An isoleucine on a β-strand marks this site on the gamma-butyrobetaine hydroxylase-like N-terminal domain-containing protein from Myxococcota. A 72-residue minibinder meets both its backbone and its side chain. All structures and binding effects described here are computed, and none is measured.

Target: MMSDEEVVPIEMRAPEGARVMEIDWSDGTSTRHPHVVLRGFCPCAHCQGHQGPIQWAGDFEGASLDITSIEEVGSYAVRIAWGDGHATGIYTWRHLRALGPLGEGSLDDARNARFGR

Starting binder: QEVRRAAKSEKQRRRAILSGLRQSRGDKERFREILIKMYRVMRKNISKERFKQLVKEILRENGVDWDLKLDL

In silico complex, binder last:
């Protein structure tokens, strides 16, 4: 997969207390990511198992929804660390963009959504 | 606490501009609109003049012969 053709983030913001991460993308668009949706679709093996689509992993609350760090992994992803110590999720740009439509939808829509690995 | 991740290096800014060029899909006016939005985000870390210079360099390096006016 050729990274230089990928849409990349210009800025990612997770203000304290807001529980929404915002991303401005290199194609001029922006996406809104409620922390409950990001955490619910954490792509790590603990949350998703090793096979099958990425799907709603649970209704997390409290410190599990606080983002404590965002660290770049290669040129294609970030690792997100959560306030409960969960930090195994590596979110690719593709995954983050796939979640974008859920930023404006209901949690019921999120609970039914499926994404490729 | 606020967690923020932005394109901080010139390499990262160049990659974002190149990505925007490719996402314009050959449409000069689409690229101009992308660049205006991109600079609104980047302006806290790069001057208008330097940003325009990077755009010119990216266009040259990719063989794109556009006379692109940017109202930033």
């Amino acid at each position: 997969m050729m990274s230089d053709e990928e849409v990349v983030p210009i800025e990612m913001r997770a203000p304290e207390g807001a529980r929404v991460m915002e991303i401005d993308w290199s194609d001029g668009t922006s996406t809104r990511h409620p922390h409950v949706v990001l955490r619910g679709f954490c792509p790590c093996a603990h949350c998703q198992g090793h096979q099958g689509p990425i799907q709603w992993a649970g209704d997390f609350e409290g410190a599990s929804l606080d983002i404590t760090s965002i660290e770049e992994v290669g040129s294609y992803a970030v690792r997100i660390a959560w306030g409960d110590g969960h930090a195994t999720g590596i979110y690719t740009w593709r995954h983050l963009r796939a979640l974008g439509p859920l930023g404006e939808g209901s949690l019921d829509d999120a609970r039914n959504a499926r994404f490729g690995r | 606490q606020e967690v923020r991740r932005a394109a901080k290096s010139e390499k990262q800014r160049r990659r974002a501009i190149l990505s925007g060029l490719r996402q314009s899909r050959g449409d000069k006016e689409r690229f101009r609109e992308i660049l205006i939005k991109m600079y609104r985000v980047m302006r806290k870390n790069i001057s208008k003049e330097r940003f325009k210079q990077l755009v010119k360099e990216i266009l040259r390096e990719n063989g794109v012969d556009w006379d692109l006016k940017l109202d930033l």

That isoleucine is target I10. The binder's strand pairs with the target strand carrying it, and the binder's second helix rests against it. Each variant is compared with the working design, the best so far, whose role the starting binder fills first.

## Variant 1: Q1→R, R4→S, Q23→N

Binder Q1 hydrogen-bonds to target E16, R4 forms a salt bridge with target E11, and Q23 bonds to the target's E5 backbone. Together the substitutions are predicted to be tolerated, and the working design stays. R1 and S4 only graze the target, while N23 bonds to the target's E6 backbone, so the lost links appear dispensable in this combination.

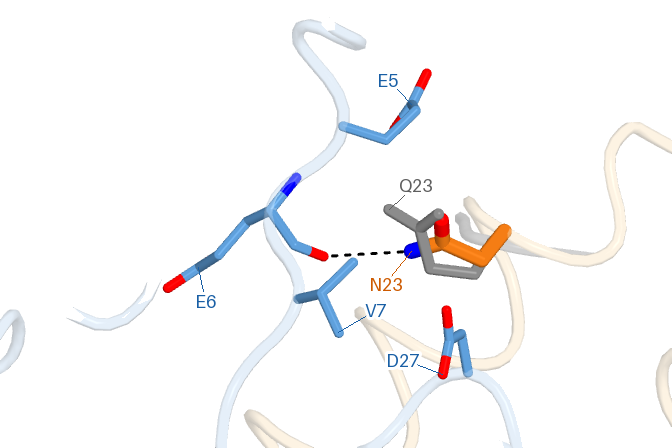
Q23→N near target E5, E6, V7 and D27, with the old side chain gray, the new orange and target residues blue. Only one of the repeated predictions is pictured each time, with dashes for its possible hydrogen bonds; the text counts only contacts that most of the models share.

## Variant 2: A7→R, S19→R, R22→E

Binder A7 shares a backbone hydrogen bond with target I10. In the first helix, S19 bonds to target E6 and S26, and R22 skims target D4 and E5. The variant ranks far lower. No reliable complex emerges, and no single substitution can be blamed.

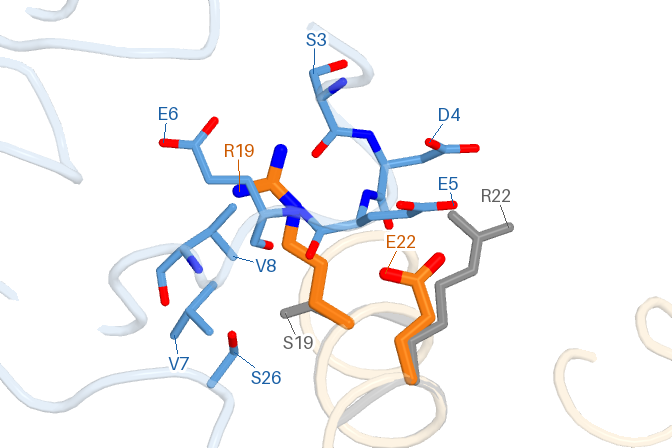
S19→R and R22→E, overlaid on the earlier pose, near target D4, E5, E6 and S26.

## Variant 3: M38→L

M38, in the binder's second helix, lies against target I10 and S26. Computed binding goes down sharply. Leucine keeps both neighbors, but binder V3 loses target I67 and S69. Its branched shape may shift how the binder sits.

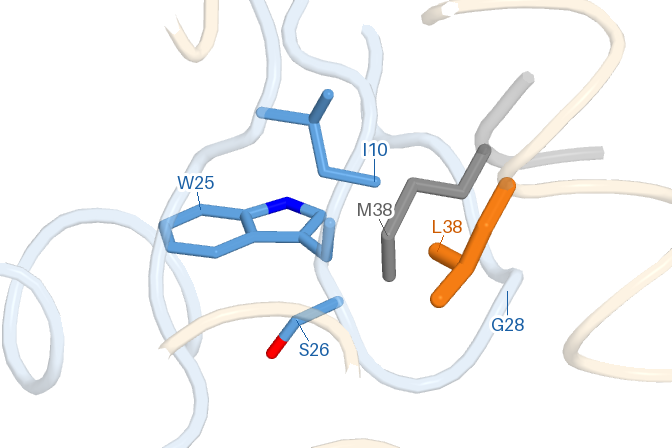
M38→L among target I10, W25, S26 and G28.

## Variant 4: A16→E, G20→R, R22→Y

These first-helix residues make only light contact: A16 with target V8, I10 and S26, G20 with target S26, and R22 with target D4 and E5. The combination is predicted to be very damaging. The binder has no dependable placement, possibly because larger residues at 16 and 20 crowd the interface.

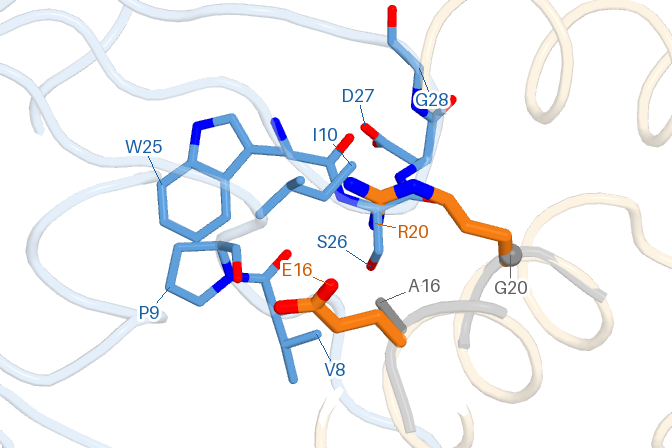
A16→E and G20→R, overlaid on the earlier pose, near target V8, I10, S26 and D27.

## Variant 5: V3→N

On the binder's strand, V3 pairs with the backbone of target A14 and nestles against target I67, S69 and I70. Asparagine ranks far lower and gives no convincing complex. Its polar amide probably suits the two isoleucines poorly, and it favors strands less than valine does.

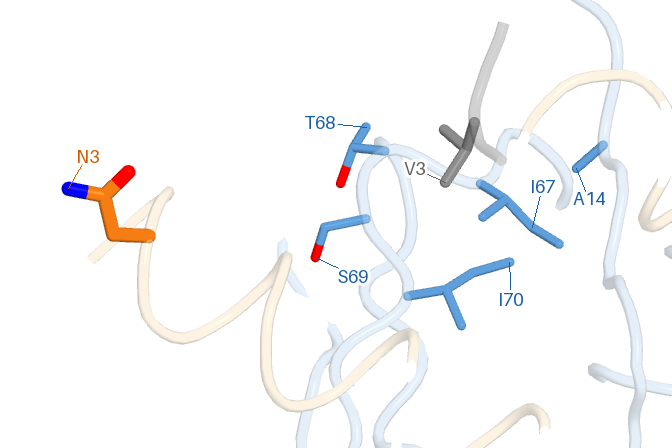
V3→N, overlaid on the earlier pose, near target A14, I67 and I70.

## Variant 6: N45→D

N45, in the binder's second helix, has no lasting contact with the target. Computed binding goes up, and D45 enters the working design. The aspartate sits near the like-charged target E11, while binder R4 loses contact with the like-charged target R13. These contacts do not clearly explain the gain.

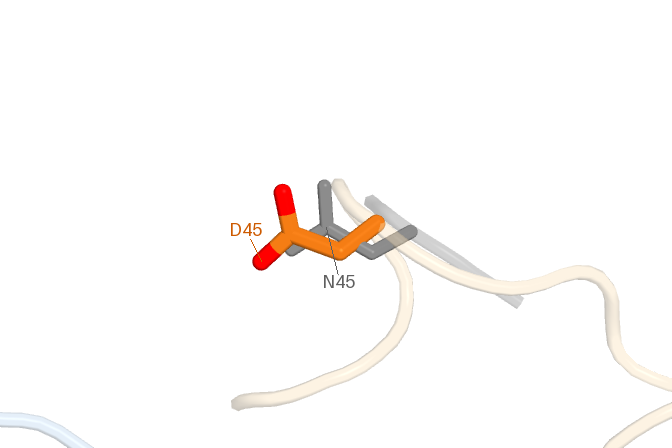
N45→D, with no target residue near enough to draw.

## Variant 7: A7→E

A7, in the loop after the binder's strand, bonds to the backbone of target I10. This substitution is predicted to be severely damaging. E7 finds no stable partner, and binder V3 loses its backbone bond to target A14, suggesting that glutamate disturbs the strand pairing.

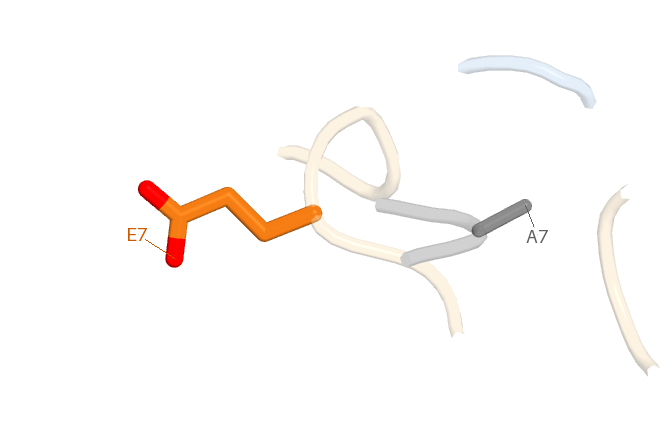
A7→E, with the old binder overlaid on the new pose and no target residue near enough to draw.

## Variant 8: G20→N

Binder G20 brushes target S26. With asparagine, computed binding goes down steeply, and no trustworthy arrangement is found. Glycine's lack of a side chain may be what lets the first helix approach this target loop.

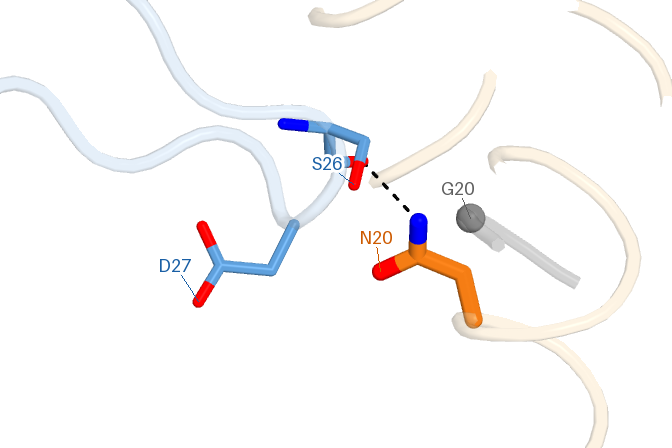
G20→N beside target S26 and D27.

## Variant 9: Q23→D

In the working design, Q23 bonds to the target's S3 backbone and touches target V7 and D27. The variant ranks lower. D23 keeps only target D27, placing two negative charges together. Since the similarly sized asparagine is tolerated within variant 1, charge is a likelier cause than length.

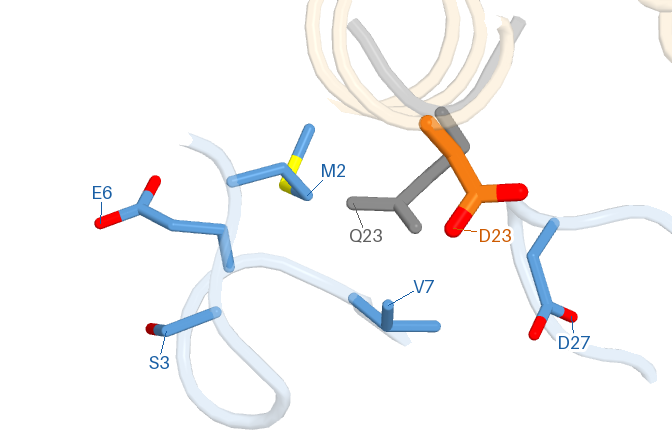
Q23→D near target S3, V7 and D27.

## Variant 10: E2→D

E2, on the binder's strand, leans on target R13 and P15. Computed binding is essentially unchanged, and the substitution is not kept. D2 still meets target P15 and bonds to the target's E16 backbone, which may offset its shorter reach.

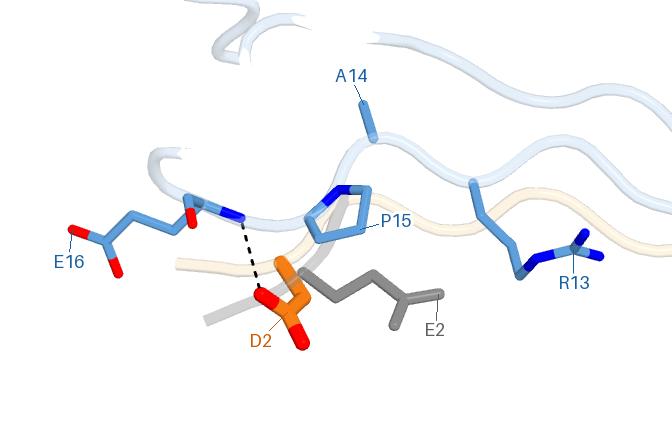
E2→D beside target R13, P15 and E16.

## Variant 11: R4→L, R5→K, M38→R

Binder R4 and R5 form salt bridges with target E11 and E72 respectively, R5 also pairs with the target's M12 backbone, and M38 covers target I10. The set is predicted to be damaging. The binder docks differently: L4 and K5 largely disengage, while R38 forms a salt bridge with target E5. That bridge apparently cannot replace the lost strand contacts.

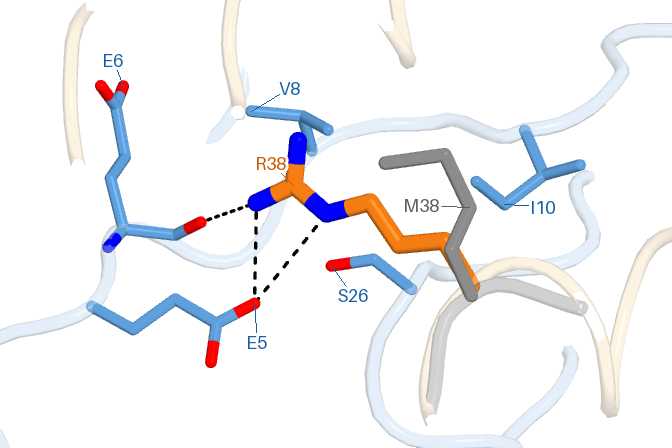
M38→R, with the old binder overlaid on the new pose, near target E5, E6, I10 and S26.

## Variant 12: A6→P, A16→Y, K37→R

Binder A6 touches target E11, A16 grazes target V8 and I10, and K37 rests on target G28. This variant ranks much lower. Y16 and R37 meet those same neighbors, but P6 loses contact and binder R5 loses its backbone bond to target M12. Proline, which fits strands badly, is a plausible cause, though it is not tested alone.

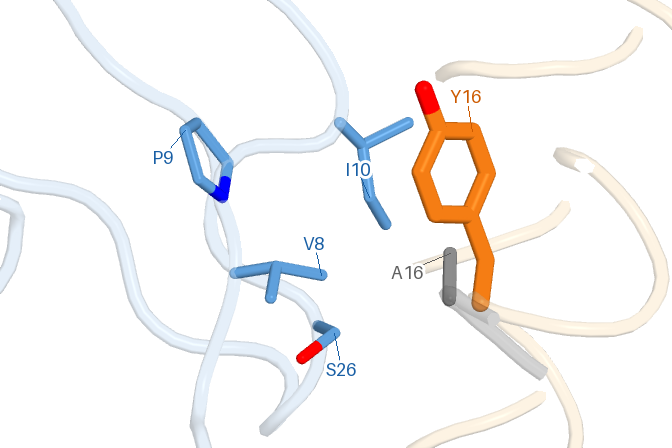
A16→Y near target V8, P9, I10 and S26.

## Variant 13: I34→K

I34, in the binder's second helix, sits against target D27. Lysine is predicted to be highly damaging, leaving the binder without a reliable position. Although a salt bridge looks possible, the spot may depend on nonpolar packing, against the target or within the binder.

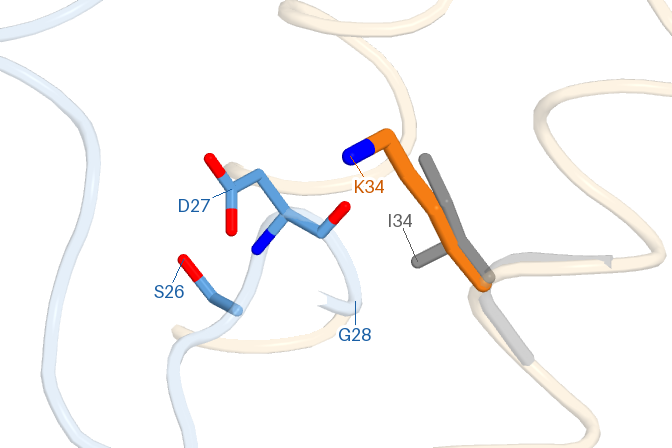
I34→K, overlaid on the earlier pose, beside target S26, D27 and G28.

## Variant 14: A16→D

Binder A16 lies just within reach of target V8, I10 and S26. Computed binding goes far down, with no well-defined complex. Burying a carboxylate beside nonpolar side chains is probably costly, which also fits the glutamate in variant 4.

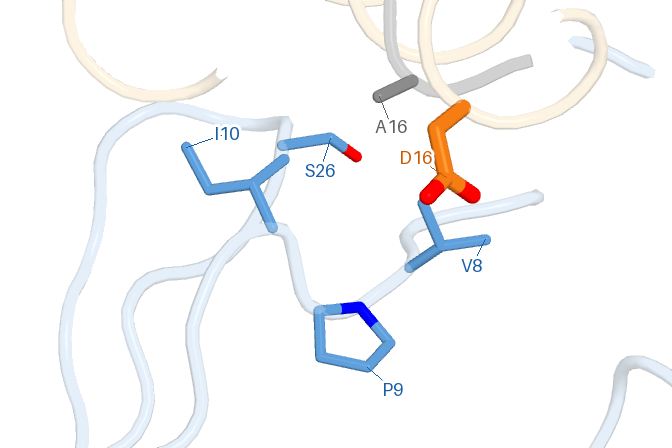
A16→D near target V8, I10 and S26.

## Variant 15: R4→M, I34→A, M38→E

Binder R4 pairs with target E11, I34 meets target D27, and M38 contacts target I10 and S26. The result ranks far lower, and its placement is uncertain. Losing a salt bridge and nonpolar packing together could explain this, but the effects cannot be separated.

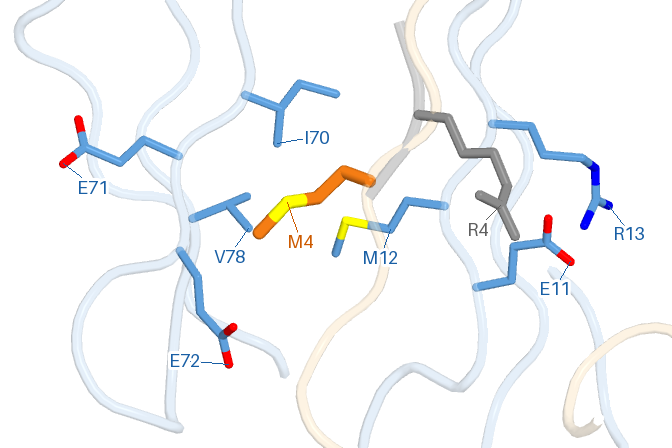
R4→M near target E11, M12 and R13.

## Variant 16: R5→W, D45→Y, L59→M

Binder R5 contacts target M12, I70 and E72, D45 sits near target E11, and L59, in the third helix, has no persistent target partner. The combination is predicted to be advantageous, and all three substitutions join the working design.

W5 gives up the salt bridge but keeps the backbone bond to target M12, spreading its ring across target P9, E11, M12, I70 and E72. Y45 replaces a like-charge pairing with a hydrogen bond to target E11, and M59 stays off the interface. Broader packing and relief of repulsion may both help, though neither is isolated.

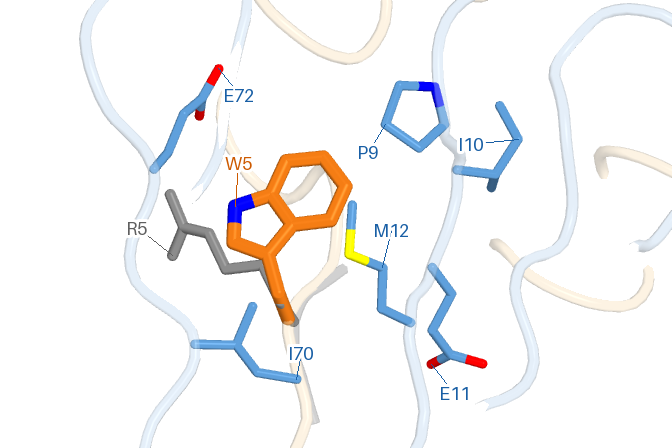
R5→W among target P9, E11, M12, I70 and E72.

## Variant 17: Q1→M

Binder Q1 shares a backbone hydrogen bond with target E16. Methionine ranks about level and is not carried forward. The bond survives, probably because it needs no particular side chain.

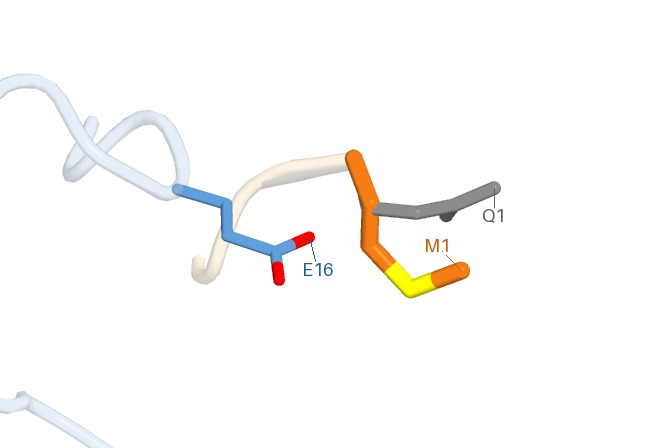
Q1→M beside target E16.

## What the predictions favor

The best design is variant 16, which ranks far higher than the start and differs from it by R5→W, N45→Y and L59→M.

Final binder: QEVRWAAKSEKQRRRAILSGLRQSRGDKERFREILIKMYRVMRKYISKERFKQLVKEIMRENGVDWDLKLDL

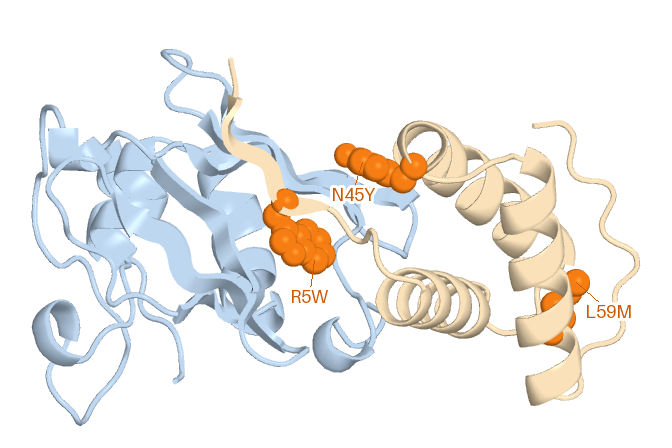
The final complex, with the target pale blue, the binder pale orange and side chains that differ from the start as orange spheres.

The predictions favor intact backbone pairing from binder positions 3, 5 and 7 to target A14, M12 and I10. Nonpolar valine suits position 3 and small alanine suits 7, while positions 1 and 2 are more forgiving. A broad aromatic ring at 5 and a hydrogen-bonding tyrosine at 45 are favored as part of a set.

On the helices, computed binding is best with small residues at 16 and 20, a neutral amide at 23, isoleucine at 34 and flexible methionine at 38, which joins binder V41 and M42 around target I10. The predictions argue against acids at 7, 16 and 23, asparagine at 3 or 20, lysine at 34, probably proline in the strand, and even the conservative leucine at 38.